User: How does this starting nanobody sit on its target, the competence protein ComEA from Psychrobacter?

Target: MLSHPVLAAPCFDNAQSAYNYLLTQEAAQSQVRTQTSININRATEAQLVALDGVGSSKAQAIILYREMFGGFKSVDELTKVKGIGAKTVEKNRRRLSVQD

Starting binder: QVQLQESGGGLVQAGGSLRLSCAASGRYFNLFDLGWYRQAPGKEREFVATISDDGSTYYADSVKGRFTISRDNAKNTVYLQMNSLKPEDTAVYYCAAGFELRGERPLINPSDAHYWGQGTQVTVSS

Backbone model:
């Protein structure tokens, strides 16, 4: 049973089908972005080691940094963590966030 | 959070030796720089020795050749072996921990420490 009703737009054989398709696509895209986005202020070590160039030691350093300094204000602040440079941040940027 | 507890202080005659220990609680001990500071009555707290997360060591000139800092990451413990003790070494010794950012020199200034122990008294009699 699908949860609540849903709206709008490309060429389908009727407006209700087009609407339902768009709402389903919007929900799916939002879910995919949430599932593939790594919030560096909340991510577990296991999630952080999935980043390119980030092993267990660097993942632990990210977690320690956020605990000691109240979190990251931006993705770019990852470069304040020892051993994480701008190239590492850029390789992963599309997968990183500081908010959900 | 990290809690630090020093032990091993006491009274010793000049020329003697003591070994201080500092046990840490909390996660990620291996990522911290660790250090020892000391404070004599009426004086400011001064740097004694540090050991970085990679094992590099730094010493104050007044203790070089006599003191050795070491760490045991499996036991979450940092040590200070103090040999050839002098009355001038009399002080409260404090363990400190800091998290180094981007290759800065670790724990040479007291302001670089994020956590402090309660201290242990070392008294060297002449």
């Amino acid at each position: 049973m699908l949860s609540h009703p849903v709206l709008a737009a490309p060429c389908f054989d009727n407006a209700q089908s087009a609407y339902n398709y768009l709402l389903t696509q919007e929900a799916a895209q939002s879910q995919v972005r949430t599932q593939t986005s790594i919030n560096i202020n909340r991510a577990t070590e296991a999630q952080l080691v999935a980043l390119d160039g980030v092993g267990s030691s660097k993942a632990q350093a990210i977690i320690l940094y956020r605990e000691m300094f109240g979190g990251f204000k931006s993705v770019d602040e990852l470069t304040k963590v020892k051993g994480i440079g701008a190239k590492t941040v850029e390789k992963n940027r599309r997968r990183l966030s500081v908010q959900d | 959070q990290v809690q630090l507890q020093e032990s091993g202080g006491g009274l010793v005659q000049a020329g003697g030796s003591l070994r201080l220990s500092c046990a840490a609680s909390g996660r990620y001990f291996n990522l911290f720089d660790l250090g020892w500071y000391r404070q004599a009555p009426g004086k400011e707290r001064e740097f004694v020795a540090t050991i970085s997360d990679d094992g590099s060591t730094y010493y104050a000139d007044s203790v070089k050749g006599r003191f050795t800092i070491s760490r045991d990451n499996a036991k979450n413990t940092v040590y200070l072996q103090m040999n050839s003790l002098k009355p001038e070494d009399t002080a409260v010794y404090y363990c400190a921990a800091g998290f180094e950012l981007r290759g800065e020199r670790p724990l040479i200034n007291p302001s670089d420490a994020h956590y402090w122990g309660q201290g242990t008294q070392v008294t060297v009699s002449s």

Model: It lies mainly along one target helix. Numbered sequentially along each chain, the binder's CDR1 residues Y28, L31 and F32 together cover target Q60, A61, I63, L64 and M68. In CDR3, F99 rests on target A61, L64, Y65 and M68, L101 meets target Y65 and F69, and H114 and Y115 touch target M68. Binder R102 hydrogen-bonds to the target T79 backbone, and D53 in CDR2 forms a salt bridge with target K82.

All structures and outcomes here are computed, not measured, with each effect coming from a comparison of predicted interfaces.

User: Call the best design so far the incumbent. Does Y28T with R102L make its association with the target less stable?

Model: Yes, the predicted association becomes far less stable. Binder Y28 lies against target Q60, I63 and L64, and R102 bonds to the target T79 backbone. Threonine offers less surface and leucine has no polar tip, but the variant has no reliable pose, and neither replacement can be blamed alone.

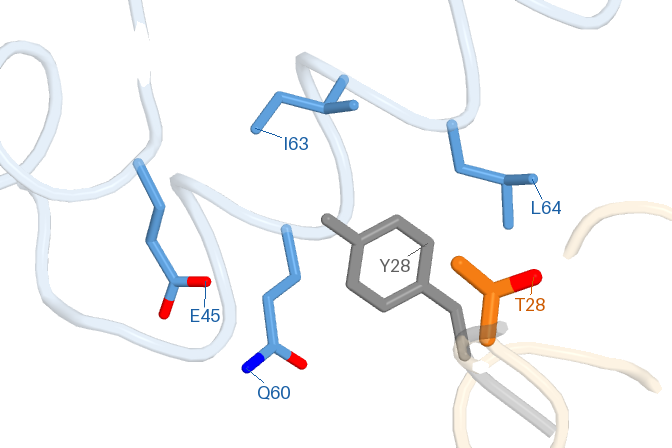
Y28T overlaid on the incumbent's pose near target E45, Q60, I63 and L64, with the old side chain gray, the new one orange and target residues blue. Throughout, dashed lines are the polar contacts of just the one model drawn; the description keeps to bonds found in a majority of the models.

User: Would you keep the Y115S variant or drop it?

Model: Drop it; predicted binding suffers. The binder's tyrosine leans on target M68, and with serine the complex cannot be placed with confidence. The small polar side chain probably leaves that methionine less covered.

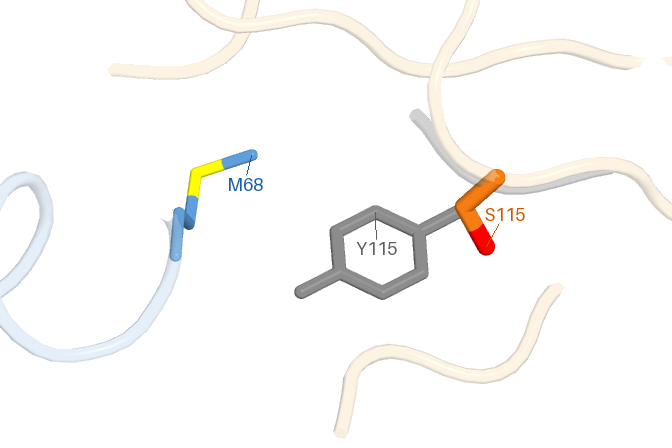
Y115S overlaid on the incumbent's pose beside target M68.

User: Tag the R102E variant as better, worse or tie.

Model: Better, by a large predicted margin, so it becomes the incumbent. Binder position 102 trades its bond to target T79 for a backbone-to-backbone hydrogen bond with target K80, another bond to the G83 backbone, and packing against K80 and K82. Binder F99 also gains target F69, and binder E100 settles against target K82. Removing a positive charge beside two lysines may help the loop seat.

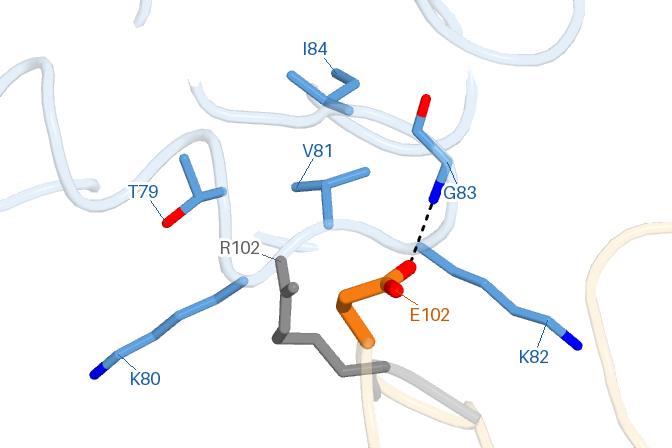
R102E beside the target stretch from T79 to I84.

User: Is L31W with H114I a gain or a loss for binding?

Model: A large predicted loss. Binder L31 fits against target Q60, A61 and L64, and H114 against target M68, whereas the variant finds no dependable pose. Tryptophan may be too bulky and branched isoleucine a poor substitute for a flat ring, but their effects are not separated.

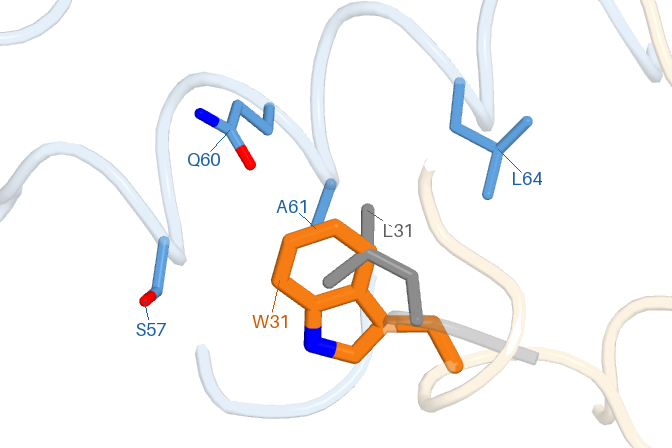
L31W near target S57, Q60, A61 and L64.

User: Does the variant with E102G and H114N still hold onto the target as well?

Model: No, it is predicted to hold on far less well. Binder N114 still touches target M68, but G102 has none of glutamate's lasting contacts with target K80, K82 and G83. Glycine's flexibility and missing side chain plausibly loosen the loop, though asparagine may also contribute.

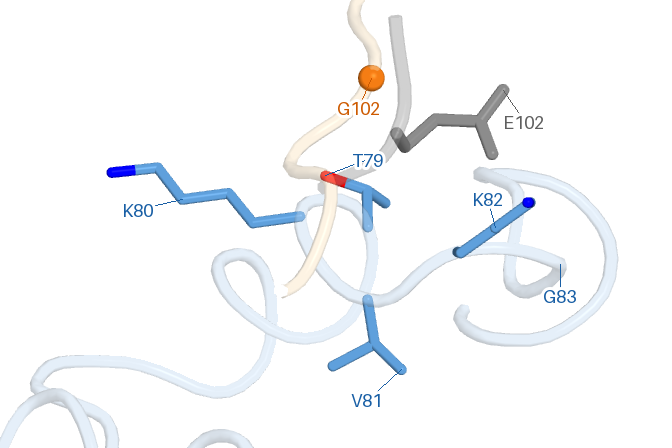
E102G beside target T79 to G83.

User: Does F99L with L101M make the association less stable?

Model: Yes, far less stable in the prediction. Binder L99 retains target L64, Y65 and M68 but loses A61 and F69, while binder M101 keeps target Y65 and F69 and adds K80. Elsewhere, binder H114 gains target F69 and Y28 loses target I63. The new contacts apparently cannot make up for the original pair's fit.

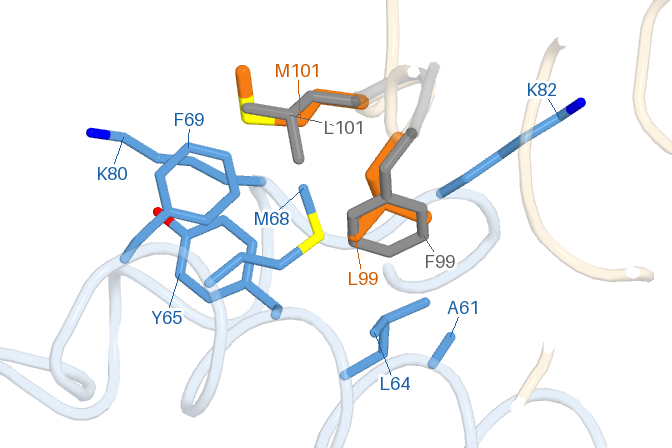
F99L and L101M among target A61, L64, Y65, M68, F69, K80 and K82.

User: Keep or drop L101S?

Model: Drop it; computed binding suffers badly. Binder L101 nestles against the rings of target Y65 and F69, and the serine variant has no trustworthy pose. That aromatic patch seems to need a sizeable nonpolar partner.

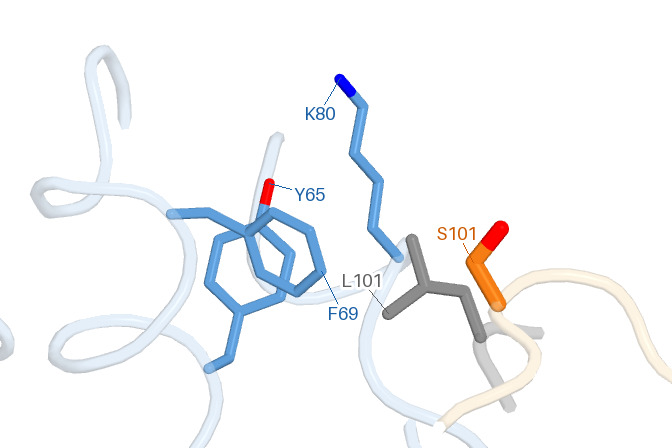
L101S overlaid on the incumbent's pose near target Y65, F69 and K80.

User: Better, worse or tie for N30H?

Model: Better, as modelled, and H30 joins E102 in the incumbent. In CDR1, asparagine only grazes target Q60, whereas histidine hydrogen-bonds to it. Its slightly longer reach probably brings a polar group within bonding distance.

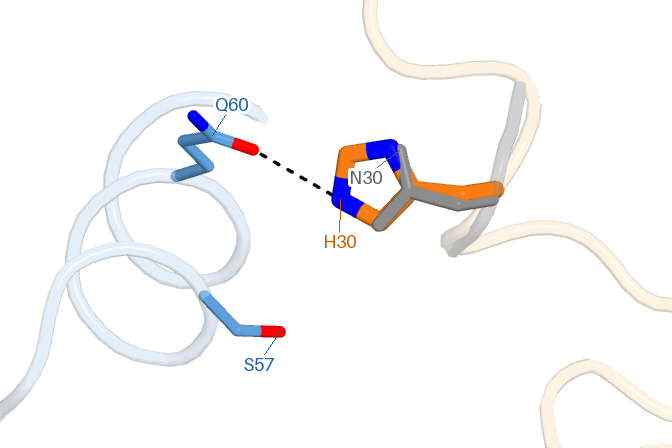
N30H near target S57 and Q60.

User: Do you see F32R with F99M as a gain or a loss?

Model: A heavy loss in predicted binding. Binder F32 covers target L64 and M68, but R32 makes no lasting contact, and binder M99 misses target F69. The pose shifts, binder Y28 and L31 come off target L64, and binder D53 loses its salt bridge to target K82. A charge probably suits this greasy patch poorly, although both replacements could matter.

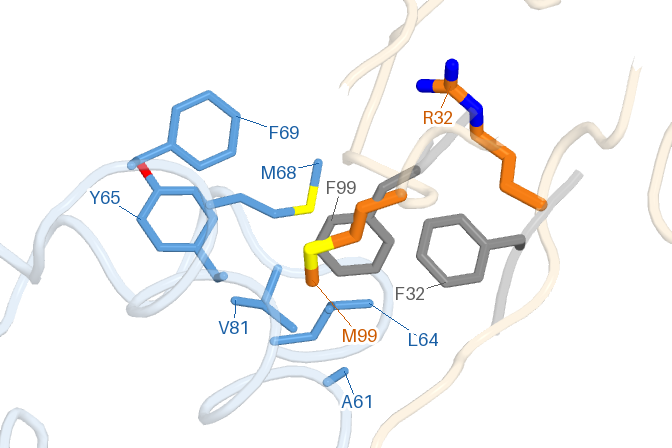
F32R and F99M with target A61, L64, Y65, M68, F69 and V81.

User: With H114M and Y115M, does the binder hold on as well as before?

Model: No, its expected hold is much weaker. Both original rings contact target M68, and the double methionine variant cannot be placed reliably. Flexible hydrophobic chains may lack the shape that the rings supply.

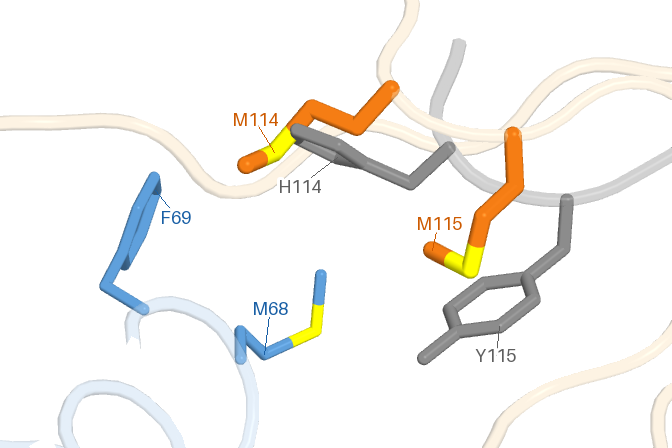
H114M and Y115M near target M68 and F69.

User: Does F99L alone destabilize the association?

Model: Yes, the modelled association is less stable. Leucine again keeps target L64, Y65 and M68 while losing A61 and F69, even as binder H114 picks up the latter. It seems too small to span the patch as phenylalanine does.

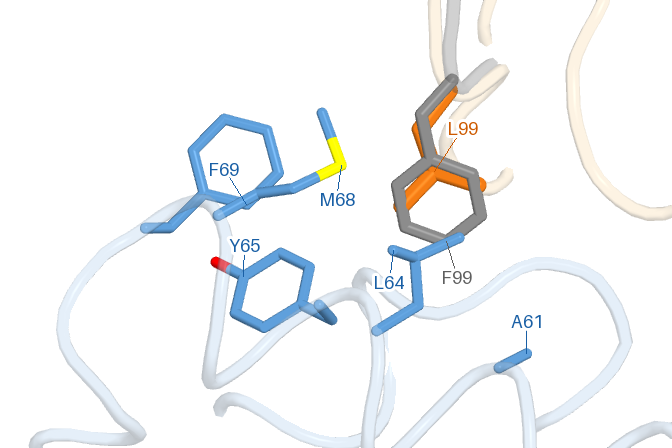
F99L against target A61, L64, Y65, M68 and F69.

User: Would you keep E100R with E102Q?

Model: Keep it; predicted binding improves, and both enter the incumbent. Binder Q102 preserves the backbone bond with target K80 and the packing on K80 and K82, but loses the bond to G83. Binder R100 still lies against target K82, with a like charge where there was a salt bridge. These contacts do not explain the gain, and neither replacement earns the credit alone.

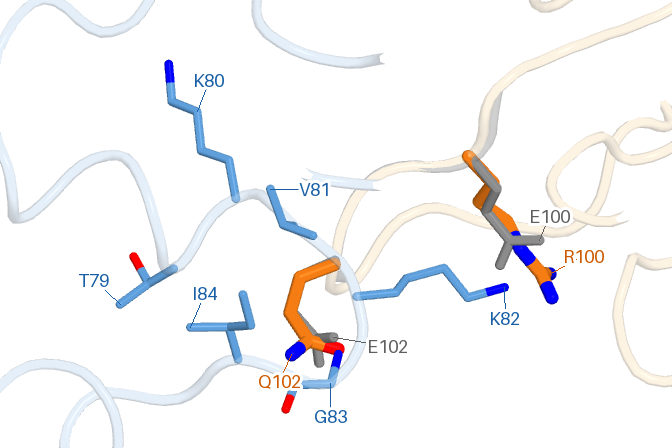
E100R and E102Q beside target T79 to I84.

User: How would you tag H114M: better, worse or tie?

Model: Worse, by prediction. Methionine touches target M68 just as histidine does, and binder Q102 even adds hydrogen bonds to the backbone of target T79, V81 and I84. The contacts leave this decline unexplained.

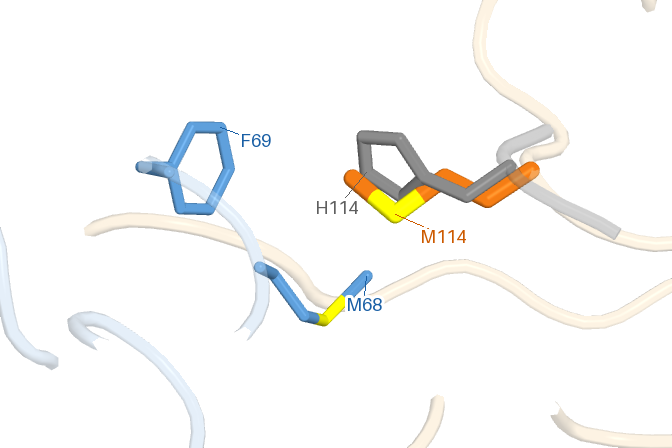
H114M near target M68 and F69.

User: Is R27H a gain or a loss?

Model: Seemingly neither; the prediction is a wash, so R27 stays. This CDR1 arginine forms a salt bridge with target E67, while histidine makes no persistent contact. The bridge appears to contribute little.

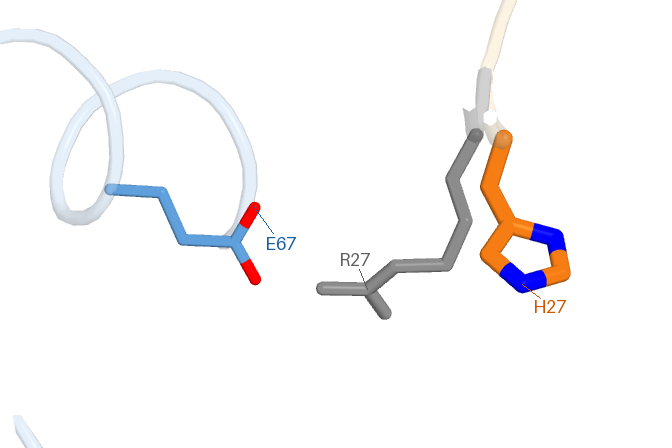
R27H beside target E67.

User: Does the variant with L31Q and F99Y hold on as well as the incumbent?

Model: No, it is computed to hold on less well. Binder Q31 leaves target Q60, keeps A61 and L64, and hydrogen-bonds to S57. Binder Y99 retains the ring's packing and bonds to the target A61 backbone, while Q102 adds bonds to the backbone of target T79, V81 and I84. Burying polar groups on a hydrophobic face may cost more than these bonds return.

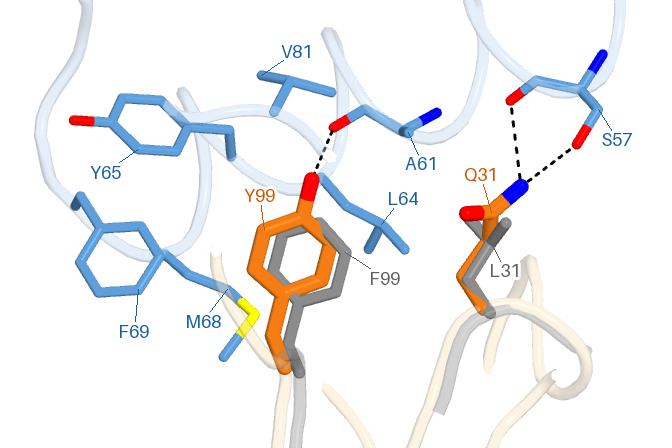
L31Q and F99Y with target S57, A61, L64, Y65, M68, F69 and V81.

User: Does F99I make the association less stable?

Model: Yes, predicted stability falls sharply. Isoleucine keeps target L64, M68 and F69 but loses A61 and Y65. Binder R100 also slips off target K82, although Q102 gains bonds to the backbone of target T79 and I84. A short, branched side chain probably cannot reproduce the ring's broad coverage.

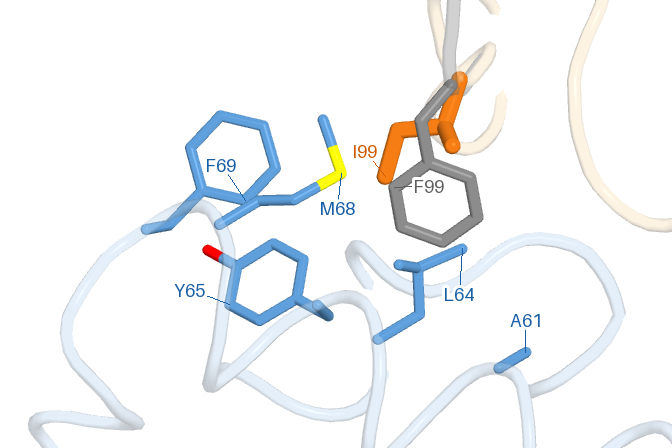
F99I against target A61, L64, Y65, M68 and F69.

User: Should R100Y be kept or dropped?

Model: Dropped; modelled binding suffers. Tyrosine only brushes target K82, which arginine lies against, and binder F32 loses target M68. Removing the like charge is no help here, which suggests that fit counts for more.

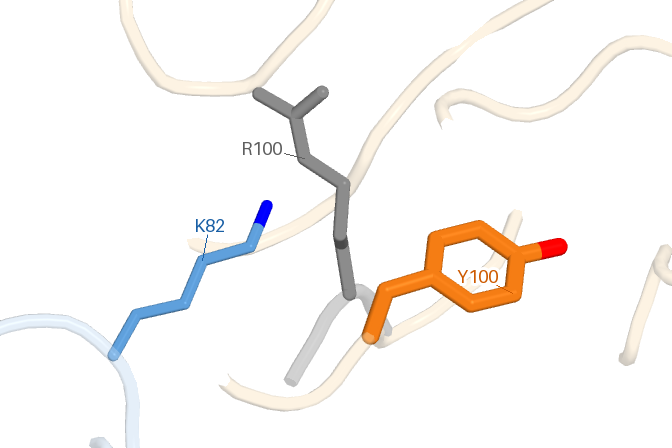
R100Y beside target K82.

User: Tag R100K with L101Y as better, worse or tie.

Model: Worse, and far worse in the prediction. Binder K100 keeps a positive charge near target K82 without arginine's packing. Binder Y101 still meets target Y65 and F69, and Q102 adds bonds to the backbone of target T79 and I84, but F99 loses target A61. Uncompensated repulsion or tyrosine's bulk could be responsible.

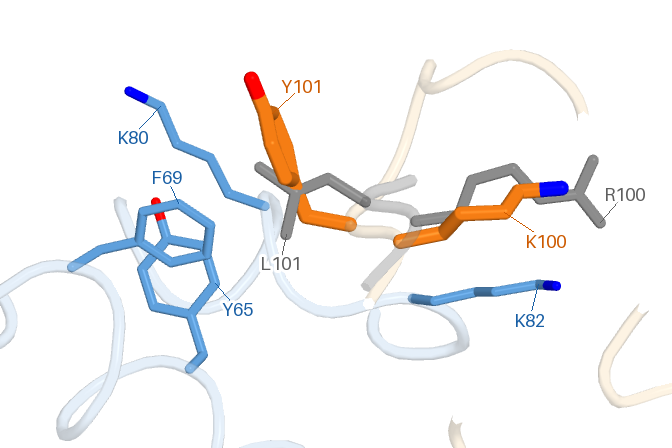
R100K and L101Y near target Y65, F69, K80 and K82.

User: In your view, is Q102M a gain or a loss?

Model: Seemingly neither; predicted binding is about the same, so Q102 stays. Methionine keeps the backbone bond with target K80 and the packing on K80 and K82, adding V81 and G83. A polar tip seems unnecessary, as that bond uses only main-chain atoms.

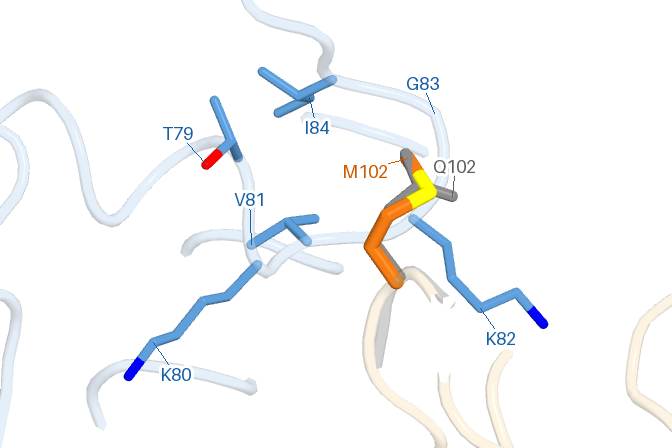
Q102M beside target T79 to I84.

User: Which design comes out best overall?

Model: The one carrying N30H, E100R and R102Q relative to the start. It is predicted to bind far better than the starting design, with a confidently modelled interface.

Final binder: QVQLQESGGGLVQAGGSLRLSCAASGRYFHLFDLGWYRQAPGKEREFVATISDDGSTYYADSVKGRFTISRDNAKNTVYLQMNSLKPEDTAVYYCAAGFRLQGERPLINPSDAHYWGQGTQVTVSS

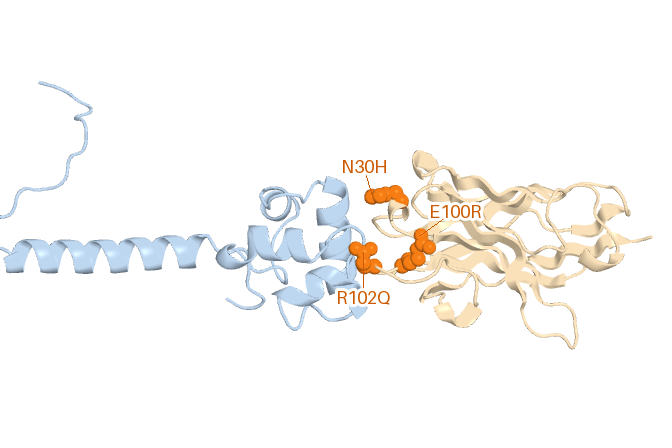
The whole final complex, with the target pale blue, the binder pale orange and the side chains that differ from the start as orange spheres.

User: What does this target want from a binder?

Model: The predictions favor close-fitting hydrophobic cover over target A61, L64, Y65, M68 and F69. That means phenylalanine at binder position 99, leucine at 101, and the rings of H114 and Y115 against target M68. Binder Y28, L31 and F32 extend that cover, though they are only replaced alongside other residues.

At the edges, they favor binder H30 bonding to target Q60, and a fairly long side chain at 102, such as glutamine or methionine, lying on target K80 and K82 while the backbones pair. Arginine is the preferred partner at binder position 100 alongside Q102. The salt bridge from binder R27 looks dispensable, while that from D53 is never tested directly.

They disfavor smaller, more polar or charged side chains on the hydrophobic face, and arginine at binder position 102. Added bulk at 31 or 101 and glycine at 102 also fare poorly, though only in paired replacements. Extra hydrogen bonds alone are no reason to expect tighter binding.